Biochemist: The target is a nuclear transport factor 2 family protein from Nevskia.

Its sequence is: MSATAPITAAAVERCIHDYIAAWNARDFPAMASFFTEPSVFVLAAGTHVLVDRAALVAFLREVFAALEAAGFGHTEIGEITTKRCAAGLMQAEVADIRRYHREGQLLETIEVQYTLRRDADGALRMISALWCEPGWRRASAT

The starting minibinder is: MSRMERWVERISKEVLREYLGEEPLTLPRLVYEDKEGRLRAYEVELAGGRRAILVFKTSSRDPEPSHPPRARLIFVGDGGRSRAYRVR

Here is the predicted structure of the unmutated complex.
């Protein structure tokens, strides 16, 4: 009969902003610390199950090798929309993730949807990241 | 052409055919190598003005390594969108 503290929108926003800061700093251990073990990255072209944080670090280094090859400088994000999915389970949409080239031009805009829970140690962590194509919501809007 | 370059060319053709059903239009061009020399990213051009970045895991910066590099990831971009394929 523990009183499970609800996950707040503010806590989700802090978690995601701190993760993006680690991302921009290329701090791979810090990036991985924001995810559960295991975690899942879902892209249009496949599912990537990262059984532990070491696997996630290795995956993120590969992603960054591609981003650096494209001239990646930093990421900025817009508003984070949160929705409660169940007790202790939150969904977050970050619809306006902008990746900038190190020379300043916009490389791309993407959306990522995260699922979050409190982990056994009480820390809020992401279970999964779903990478979405930019503008898919606009195609279905009136 | 170094042994590394020959392997990268051959493997790039194989993985692009397997995962995308496509042939590269250009030879792979090295565009990124990490500080430890364990990851390399090569760029090729694809049809329709698209580009692919292939990430290889290597054991060193040696252009004449005794073992082939392993393709790990393919990113395909077309003007601000990327799709990633994890190589088996």
């Amino acid at each position: 009969m523990s009183a499970t503290a609800p996950i707040t929108a503010a806590a989700v926003e802090r978690c995601i902003h701190d993760y993006i800061a680690a991302w921009n700093a290329r701090d791979f251990p810090a990036m991985a610390s924001f995810f559960t073990e295991p975690s899942v990255f879902v892209l249009a072209a496949g599912t990537h199950v990262l059984v532990d944080r070491a696997a996630l670090v290795a995956f993120l280094r590969e992603v960054f090798a591609a981003l650096e090859a494209a001239g990646f400088g930093h990421t900025e994000i817009g508003e984070i929309t949160t929705k409660r999915c169940a007790a202790g389970l939150m969904q977050a949409e970050v619809a306006d993730i902008r990746r900038y080239h190190r020379e300043g031009q916009l490389l791309e805009t993407i959306e990522v949807q995260y699922t979050l829970r409190r982990d056994a140690d009480g820390a809020l962590r992401m279970i999964s990241a779903l990478w979405c194509e930019p503008g898919w919501r606009r195609a279905s809007a009136t | 052409m170094s042994r590394m370059e020959r392997w990268v060319e051959r493997i790039s053709k194989e993985v692009l055919r397997e995962y995308l059903g496509e042939e590269p239009l250009t030879l792979p061009r090295l565009v990124y190598e990490d500080k430890e020399g364990r990851l390399r990213a090569y760029e090729v051009e694809l049809a329709g003005g698209r580009r692919a970045i292939l990430v290889f895991k290597t054991s060193s910066r040696d252009p004449e390594p005794s073992h082939p590099p392993r393709a790990r990831l393919i990113f395909v971009g077309d003007g601000g969108r990327s799709r990633a394929y994890r190589v088996r």

Structural biologist: Effects on binding are judged from predicted complexes, so structures and outcomes alike are computed, not measured.

Biochemist: R72, on strand 4 of the binder, forms a salt bridge with E62 in a target helix. Does R72Y improve recognition of the target?

Structural biologist: No, predicted recognition is far worse, and the starting design remains our baseline. The mutant has no reliable bound position, probably because neutral tyrosine cannot replace the charge pairing.

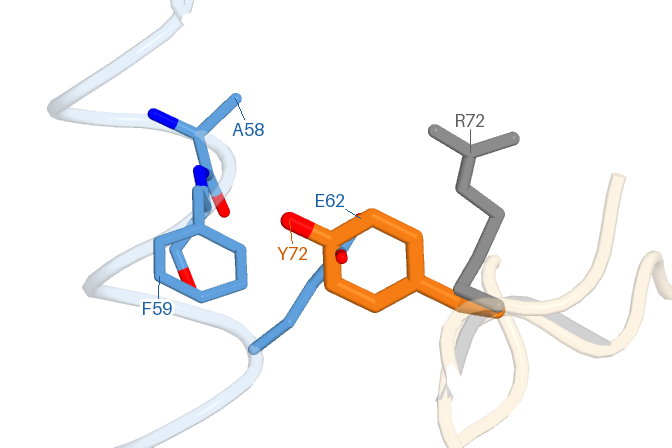
R72Y overlaid on the baseline pose near target A58, F59 and E62, with the old side chain gray, the new one orange and target residues blue. Each close-up shows one of several predicted models, with close polar atoms joined by dashes; the description keeps to bonds found in a majority of the models.

Biochemist: Binder A84, on strand 5, touches L43 in a target strand. Assess whether A84I damages binding.

Structural biologist: It doesn't; predicted binding improves greatly, and this mutant becomes the baseline. Isoleucine keeps target L43 and reaches W131, apparently filling hydrophobic space that alanine leaves empty. Elsewhere, binder V55 loses touch with target E62, and binder F75 with target V63.

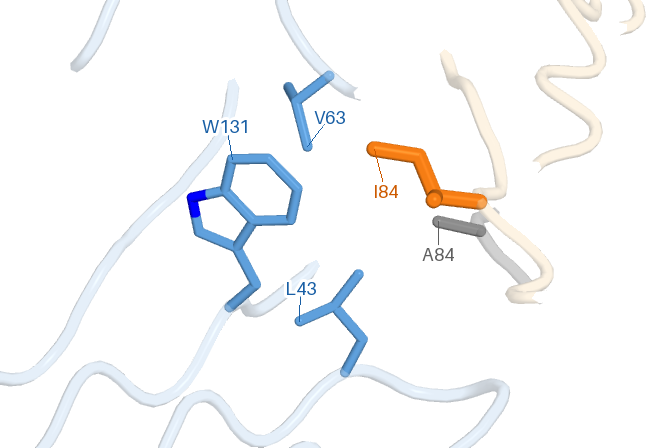
A84I with target L43, V63 and W131.

Biochemist: Back at the binder's salt bridge to target E62, is binding preserved in the R72F mutant?

Structural biologist: No, it's predicted to fall sharply, with no dependable placement on the target. Phenylalanine, like tyrosine, offers bulk without charge, which suggests that the positive charge matters here. R72 stays.

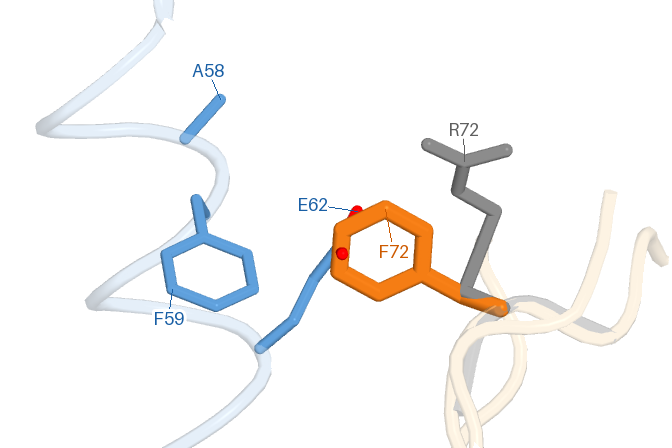
R72F overlaid on the baseline pose, with target A58, F59 and E62.

Biochemist: Binder G77, on strand 4, makes no consistent contact with the target. Is G77R better, worse or the same as the baseline?

Structural biologist: Better, by prediction, so it carries forward. Arginine hydrogen-bonds to the backbone of target L107, and binder I84 gains contact with target V63. The long side chain probably spans a gap that glycine cannot.

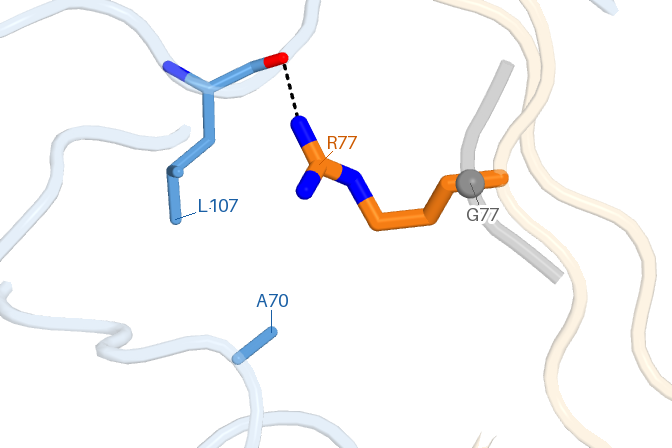
G77R with target A70 and L107.

Biochemist: On binder strand 5, R81 pairs with target loop residue E133, while I84 meets target L43, V63 and W131. Should R81W with I84V bind worse than the baseline?

Structural biologist: Yes, it's expected to bind worse, so neither edit is kept. Tryptophan rests against target P134 without the salt bridge, and valine keeps target L43 and W131 but misses V63. Either loss could be responsible.

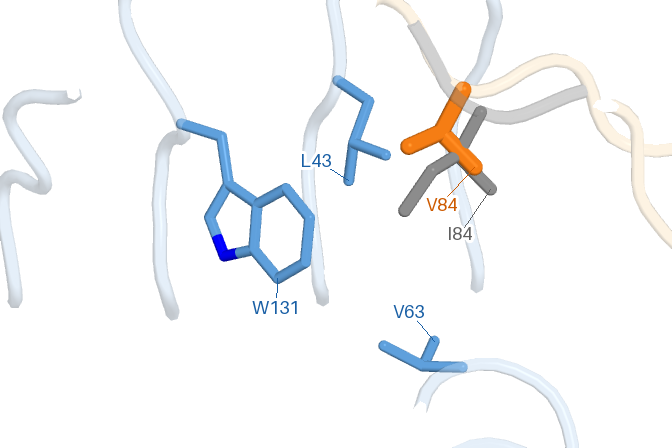
I84V with target L43, V63 and W131.

Biochemist: V31, on binder strand 1, touches A69 in the target helix. Does V31R confer improved recognition?

Structural biologist: No; predicted recognition is about the same, and valine stays. Arginine still touches target A69, presumably through the hydrocarbon part of its side chain, while its charge finds no partner.

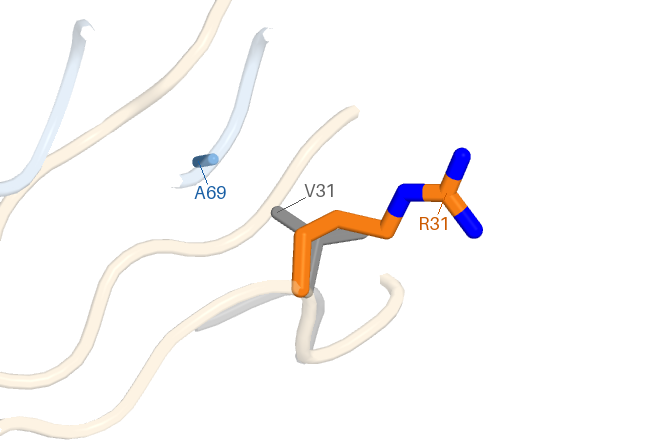
V31R with target A69.

Biochemist: Binder V55, on strand 3, lies against A65 and A66 of that helix. Does V55R damage binding?

Structural biologist: It does; modelled binding suffers badly, so the edit is dropped. No convincing complex emerges. Those target alanines probably sit too close to the binder's sheet to admit a long, charged side chain.

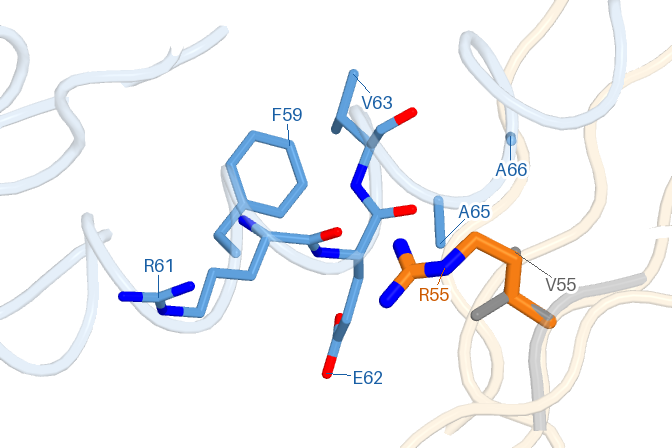
V55R overlaid on the baseline pose, with target F59, R61, E62, V63, A65 and A66.

Biochemist: Take binder R81 again, paired with target E133, and binder I84, against target L43, V63 and W131. Is binding preserved with R81I and I84R together?

Structural biologist: No, predicted binding is greatly reduced, and the baseline stands. The bound arrangement is uncertain. Putting arginine into a hydrophobic patch is a plausible cause, but the salt bridge is removed too, and the effects can't be separated.

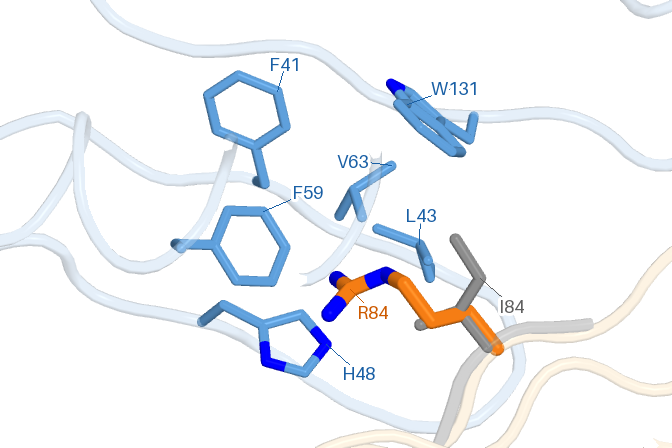
I84R overlaid on the baseline pose, with target F41, L43, H48, F59, V63 and W131.

Biochemist: Binder A41, on strand 2, only grazes target A65 and A69. How does A41I compare with the baseline: better, worse or the same?

Structural biologist: Far worse in the prediction, so alanine stays. The mutant cannot be placed with confidence. A branched side chain here may hold the target helix away from the sheet.

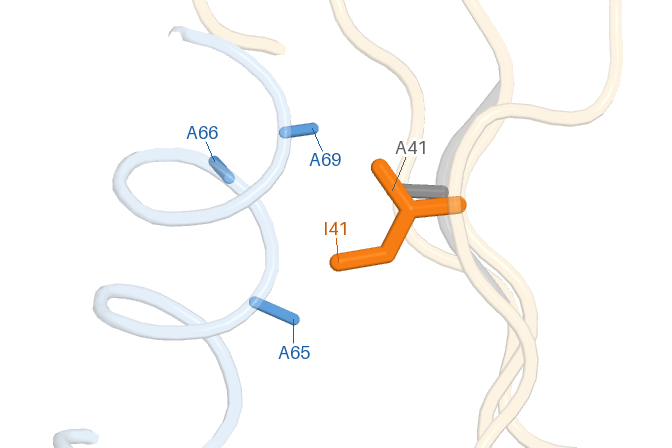
A41I overlaid on the baseline pose, with target A65, A66 and A69.

Biochemist: At that same light contact with target A65 and A69, should A41K bind worse than the baseline?

Structural biologist: Yes, it's predicted to be far worse, and is set aside with no trustworthy bound structure. Flexible, charged lysine and hydrophobic isoleucine fare alike, so size is the likely problem. A residue that makes little contact may still have no room to grow.

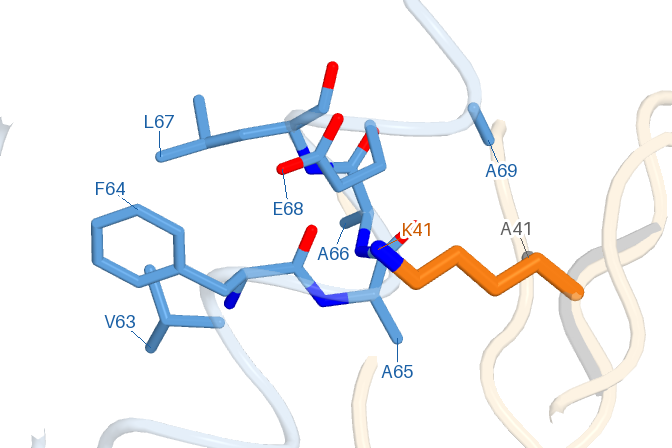
A41K overlaid on the baseline pose, with target residues V63 through A69.

Biochemist: Returning to binder V31 and its contact with target A69, does V31A improve recognition?

Structural biologist: No; computed recognition is essentially unaffected, and the baseline is unchanged. Alanine still reaches target A69, so a methyl group seems sufficient for this contact.

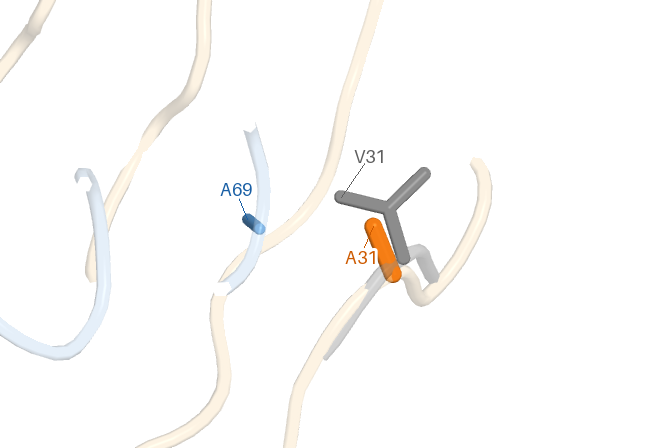
V31A with target A69.

Biochemist: V31D puts aspartate in place of that same valine beside target A69. Assess whether it damages binding.

Structural biologist: It does; predicted binding suffers severely, and the edit is discarded. There is no clear docking position. Since alanine and arginine are tolerated, negative charge is the likelier problem than size, perhaps through repulsion from target E68 or the cost of shielding a carboxylate from water.

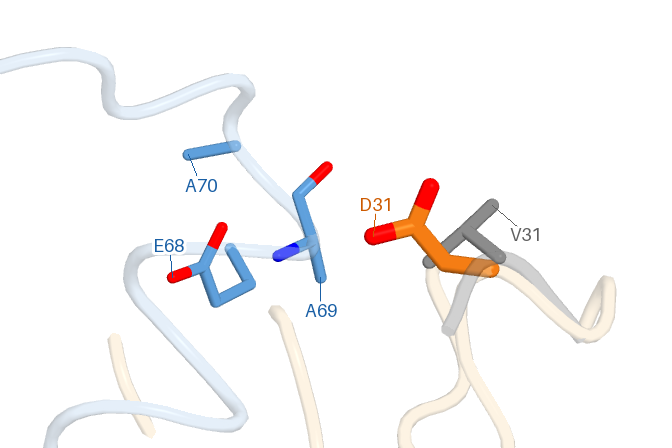
V31D overlaid on the baseline pose, with target E68, A69 and A70.

Biochemist: V55G removes the binder side chain that meets target A65 and A66. Is binding preserved?

Structural biologist: No, it's expected to drop steeply, so valine stays. The complex is poorly defined. Glycine gives up the packing and may also loosen the strand. Taken with V55R, this suggests a need for a compact hydrophobic residue.

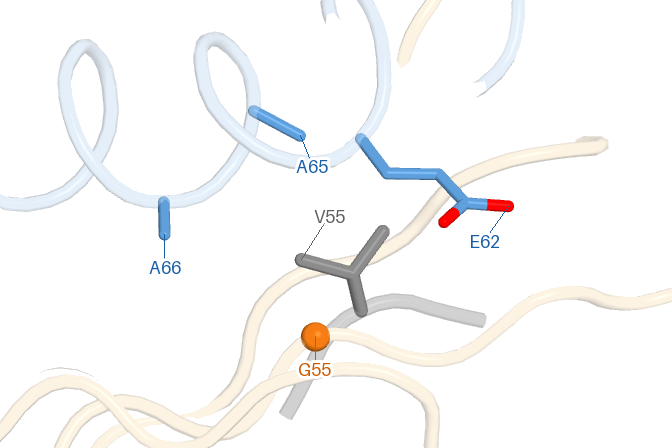
V55G with target E62, A65 and A66.

Biochemist: Binder L73, on strand 4, rests against target E62 and V63. Is L73R better, worse or the same for binding?

Structural biologist: Far worse, as modelled, and leucine is retained. Arginine hydrogen-bonds to target H48, touches F59 and forms a salt bridge with E62, but gives up V63. Binder R86 also loses target F59. The new polar contacts probably don't repay the cost of partly burying a charge and losing leucine's fit.

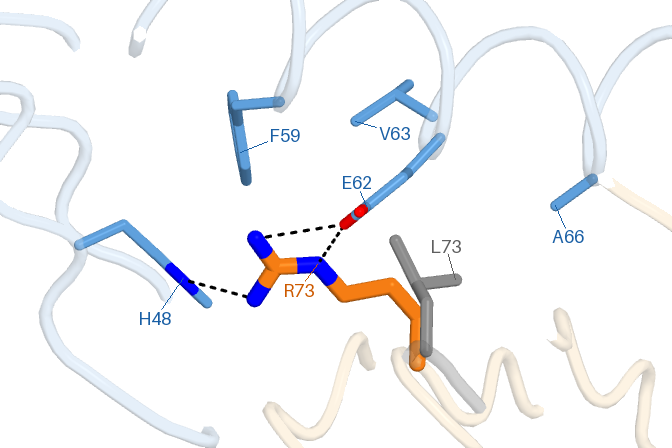
L73R with target H48, F59, E62, V63 and A66.

Biochemist: Binder F75, on strand 4, contacts target A66 and L67. Binder R86, on strand 5, touches target H48 and F59 and pairs with E62. Should F75M with R86V bind worse than the baseline?

Structural biologist: No, it's predicted to bind better, and both edits join the baseline. Methionine keeps target A66 and L67, while valine keeps only H48. Binder R77 now touches target A70, the backbone of binder S82 hydrogen-bonds to target E108, and binder I84 loses target V63. The sheet may settle more comfortably, but neither edit can be credited alone.

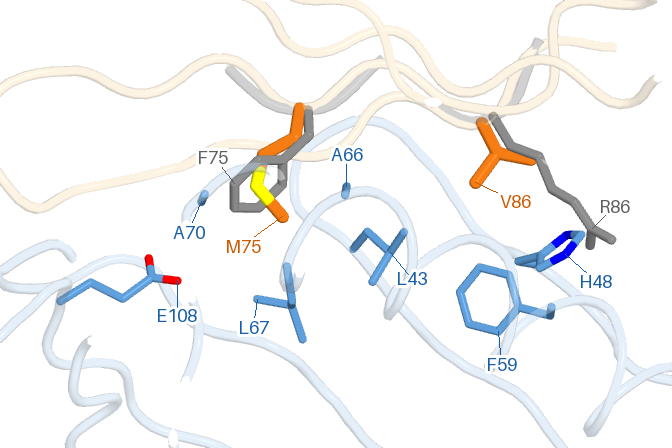
F75M and R86V with target L43, H48, F59, A66, L67, A70 and E108.

Biochemist: Y32, on binder strand 1, lies along target A65, E68 and A69. Does Y32R confer improved recognition?

Structural biologist: No; predicted recognition is about level, so tyrosine stays. Arginine keeps target A69 and forms a salt bridge with E68, but loses A65 and approaches the positive R102. Binder D34 and E36 also pair with target R61. The gains and penalties may simply cancel.

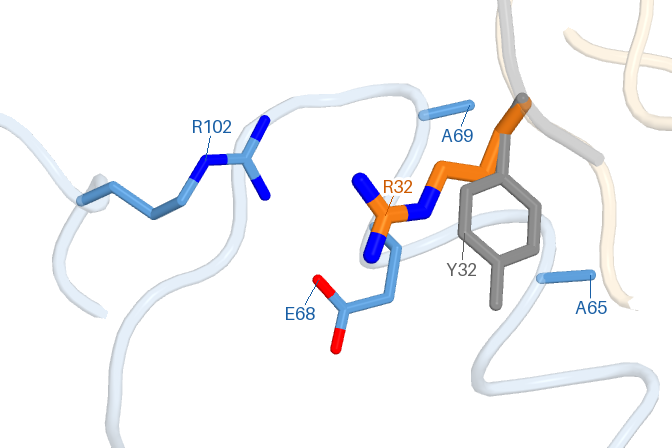
Y32R with target A65, E68, A69 and R102.

Biochemist: Binder R77 touches target A70, and binder S82, on strand 5, hydrogen-bonds to target E108 through both backbone and side chain. Do R77F and S82K together damage binding?

Structural biologist: They do; computed binding suffers, and neither is kept. Phenylalanine still touches target A70. Lysine trades the hydrogen bonds for a salt bridge with target E108 and comes near the like charge of target R99. That trade may be unfavorable, though losing the binder's arginine could also contribute.

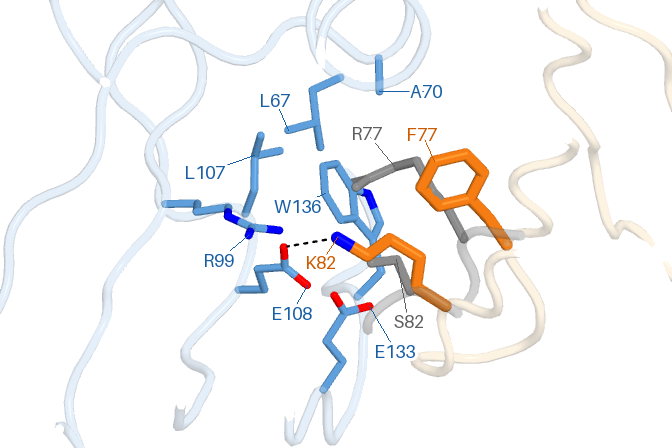
R77F and S82K with target residues including A70, R99, L107 and E108.

Biochemist: Binder L39, on strand 2, meets target R61, E62 and A65, while binder I53, on strand 3, covers target A66, A69 and A70. Is L39A with I53V better, worse or the same?

Structural biologist: Far worse by prediction, so the baseline holds. Alanine makes no lasting contact, and valine retains target A66 and A69 but loses A70. Shortening both probably leaves gaps along the helix, although each edit's share is unknown.

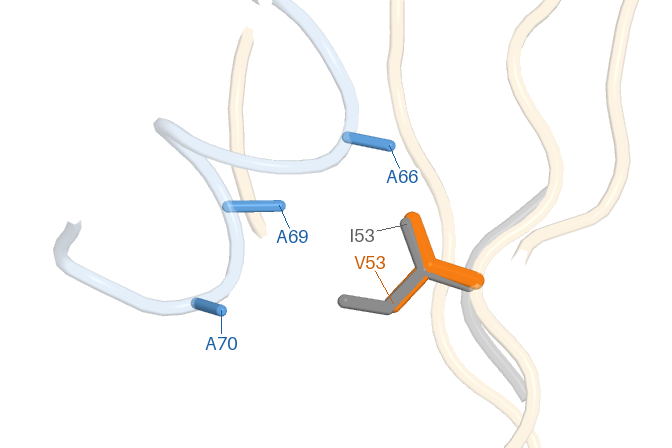
I53V with target A66, A69 and A70.

Biochemist: Binder V31 touches target A69, and in this baseline binder R81 leans on target P134. For deciding what to keep, should V31A with R81V bind worse?

Structural biologist: No, it's expected to bind about the same, and the edits aren't carried forward. Alanine keeps target A69, and valine touches target E133 instead of P134. Both positions seem to tolerate these smaller side chains.

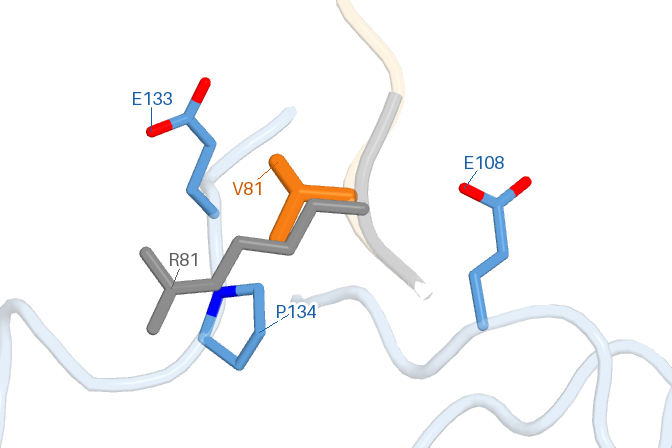
R81V with target E108, E133 and P134.

Biochemist: Which design ranks highest overall?

Structural biologist: The one carrying F75M, G77R, A84I and R86V. It is predicted to bind far better than the start, with a confidently modelled interface.

Its sequence is: MSRMERWVERISKEVLREYLGEEPLTLPRLVYEDKEGRLRAYEVELAGGRRAILVFKTSSRDPEPSHPPRARLIMVRDGGRSRIYVVR

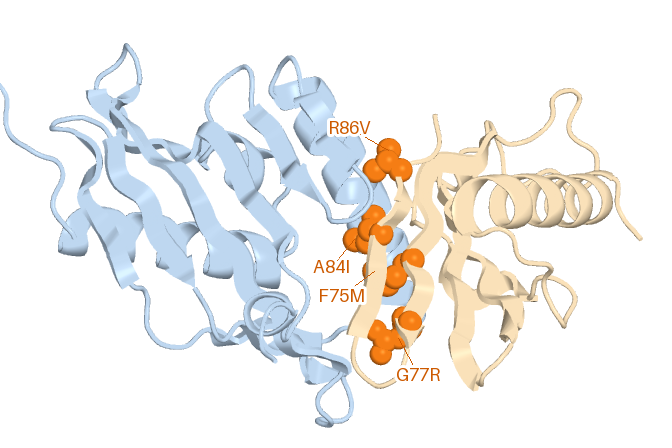
The whole final complex, with the target pale blue, the binder pale orange and side chains that differ from the start as orange spheres.

Biochemist: What does this target want from a binder?

Structural biologist: The predictions favor a close hydrophobic fit along the target helix from R61 to A70, supplied by binder L39, I53, V55, L73 and M75, with a small residue at 41 and arginine at 72 to pair with target E62. They also favor isoleucine at binder 84 against target L43 and W131, and arginine over glycine at 77. Binder M75 and V86 are supported only as a pair, and binder S82 offers hydrogen bonds to target E108. Binder positions 31, 32 and 81 allow some variety.

They argue against aromatic replacements at binder 72, bulk at 41, aspartate at 31, glycine at 55 and trimming 39 and 53 together. They also disfavor arginine at the hydrophobic positions 55, 73 and probably 84, even where it can form a new salt bridge.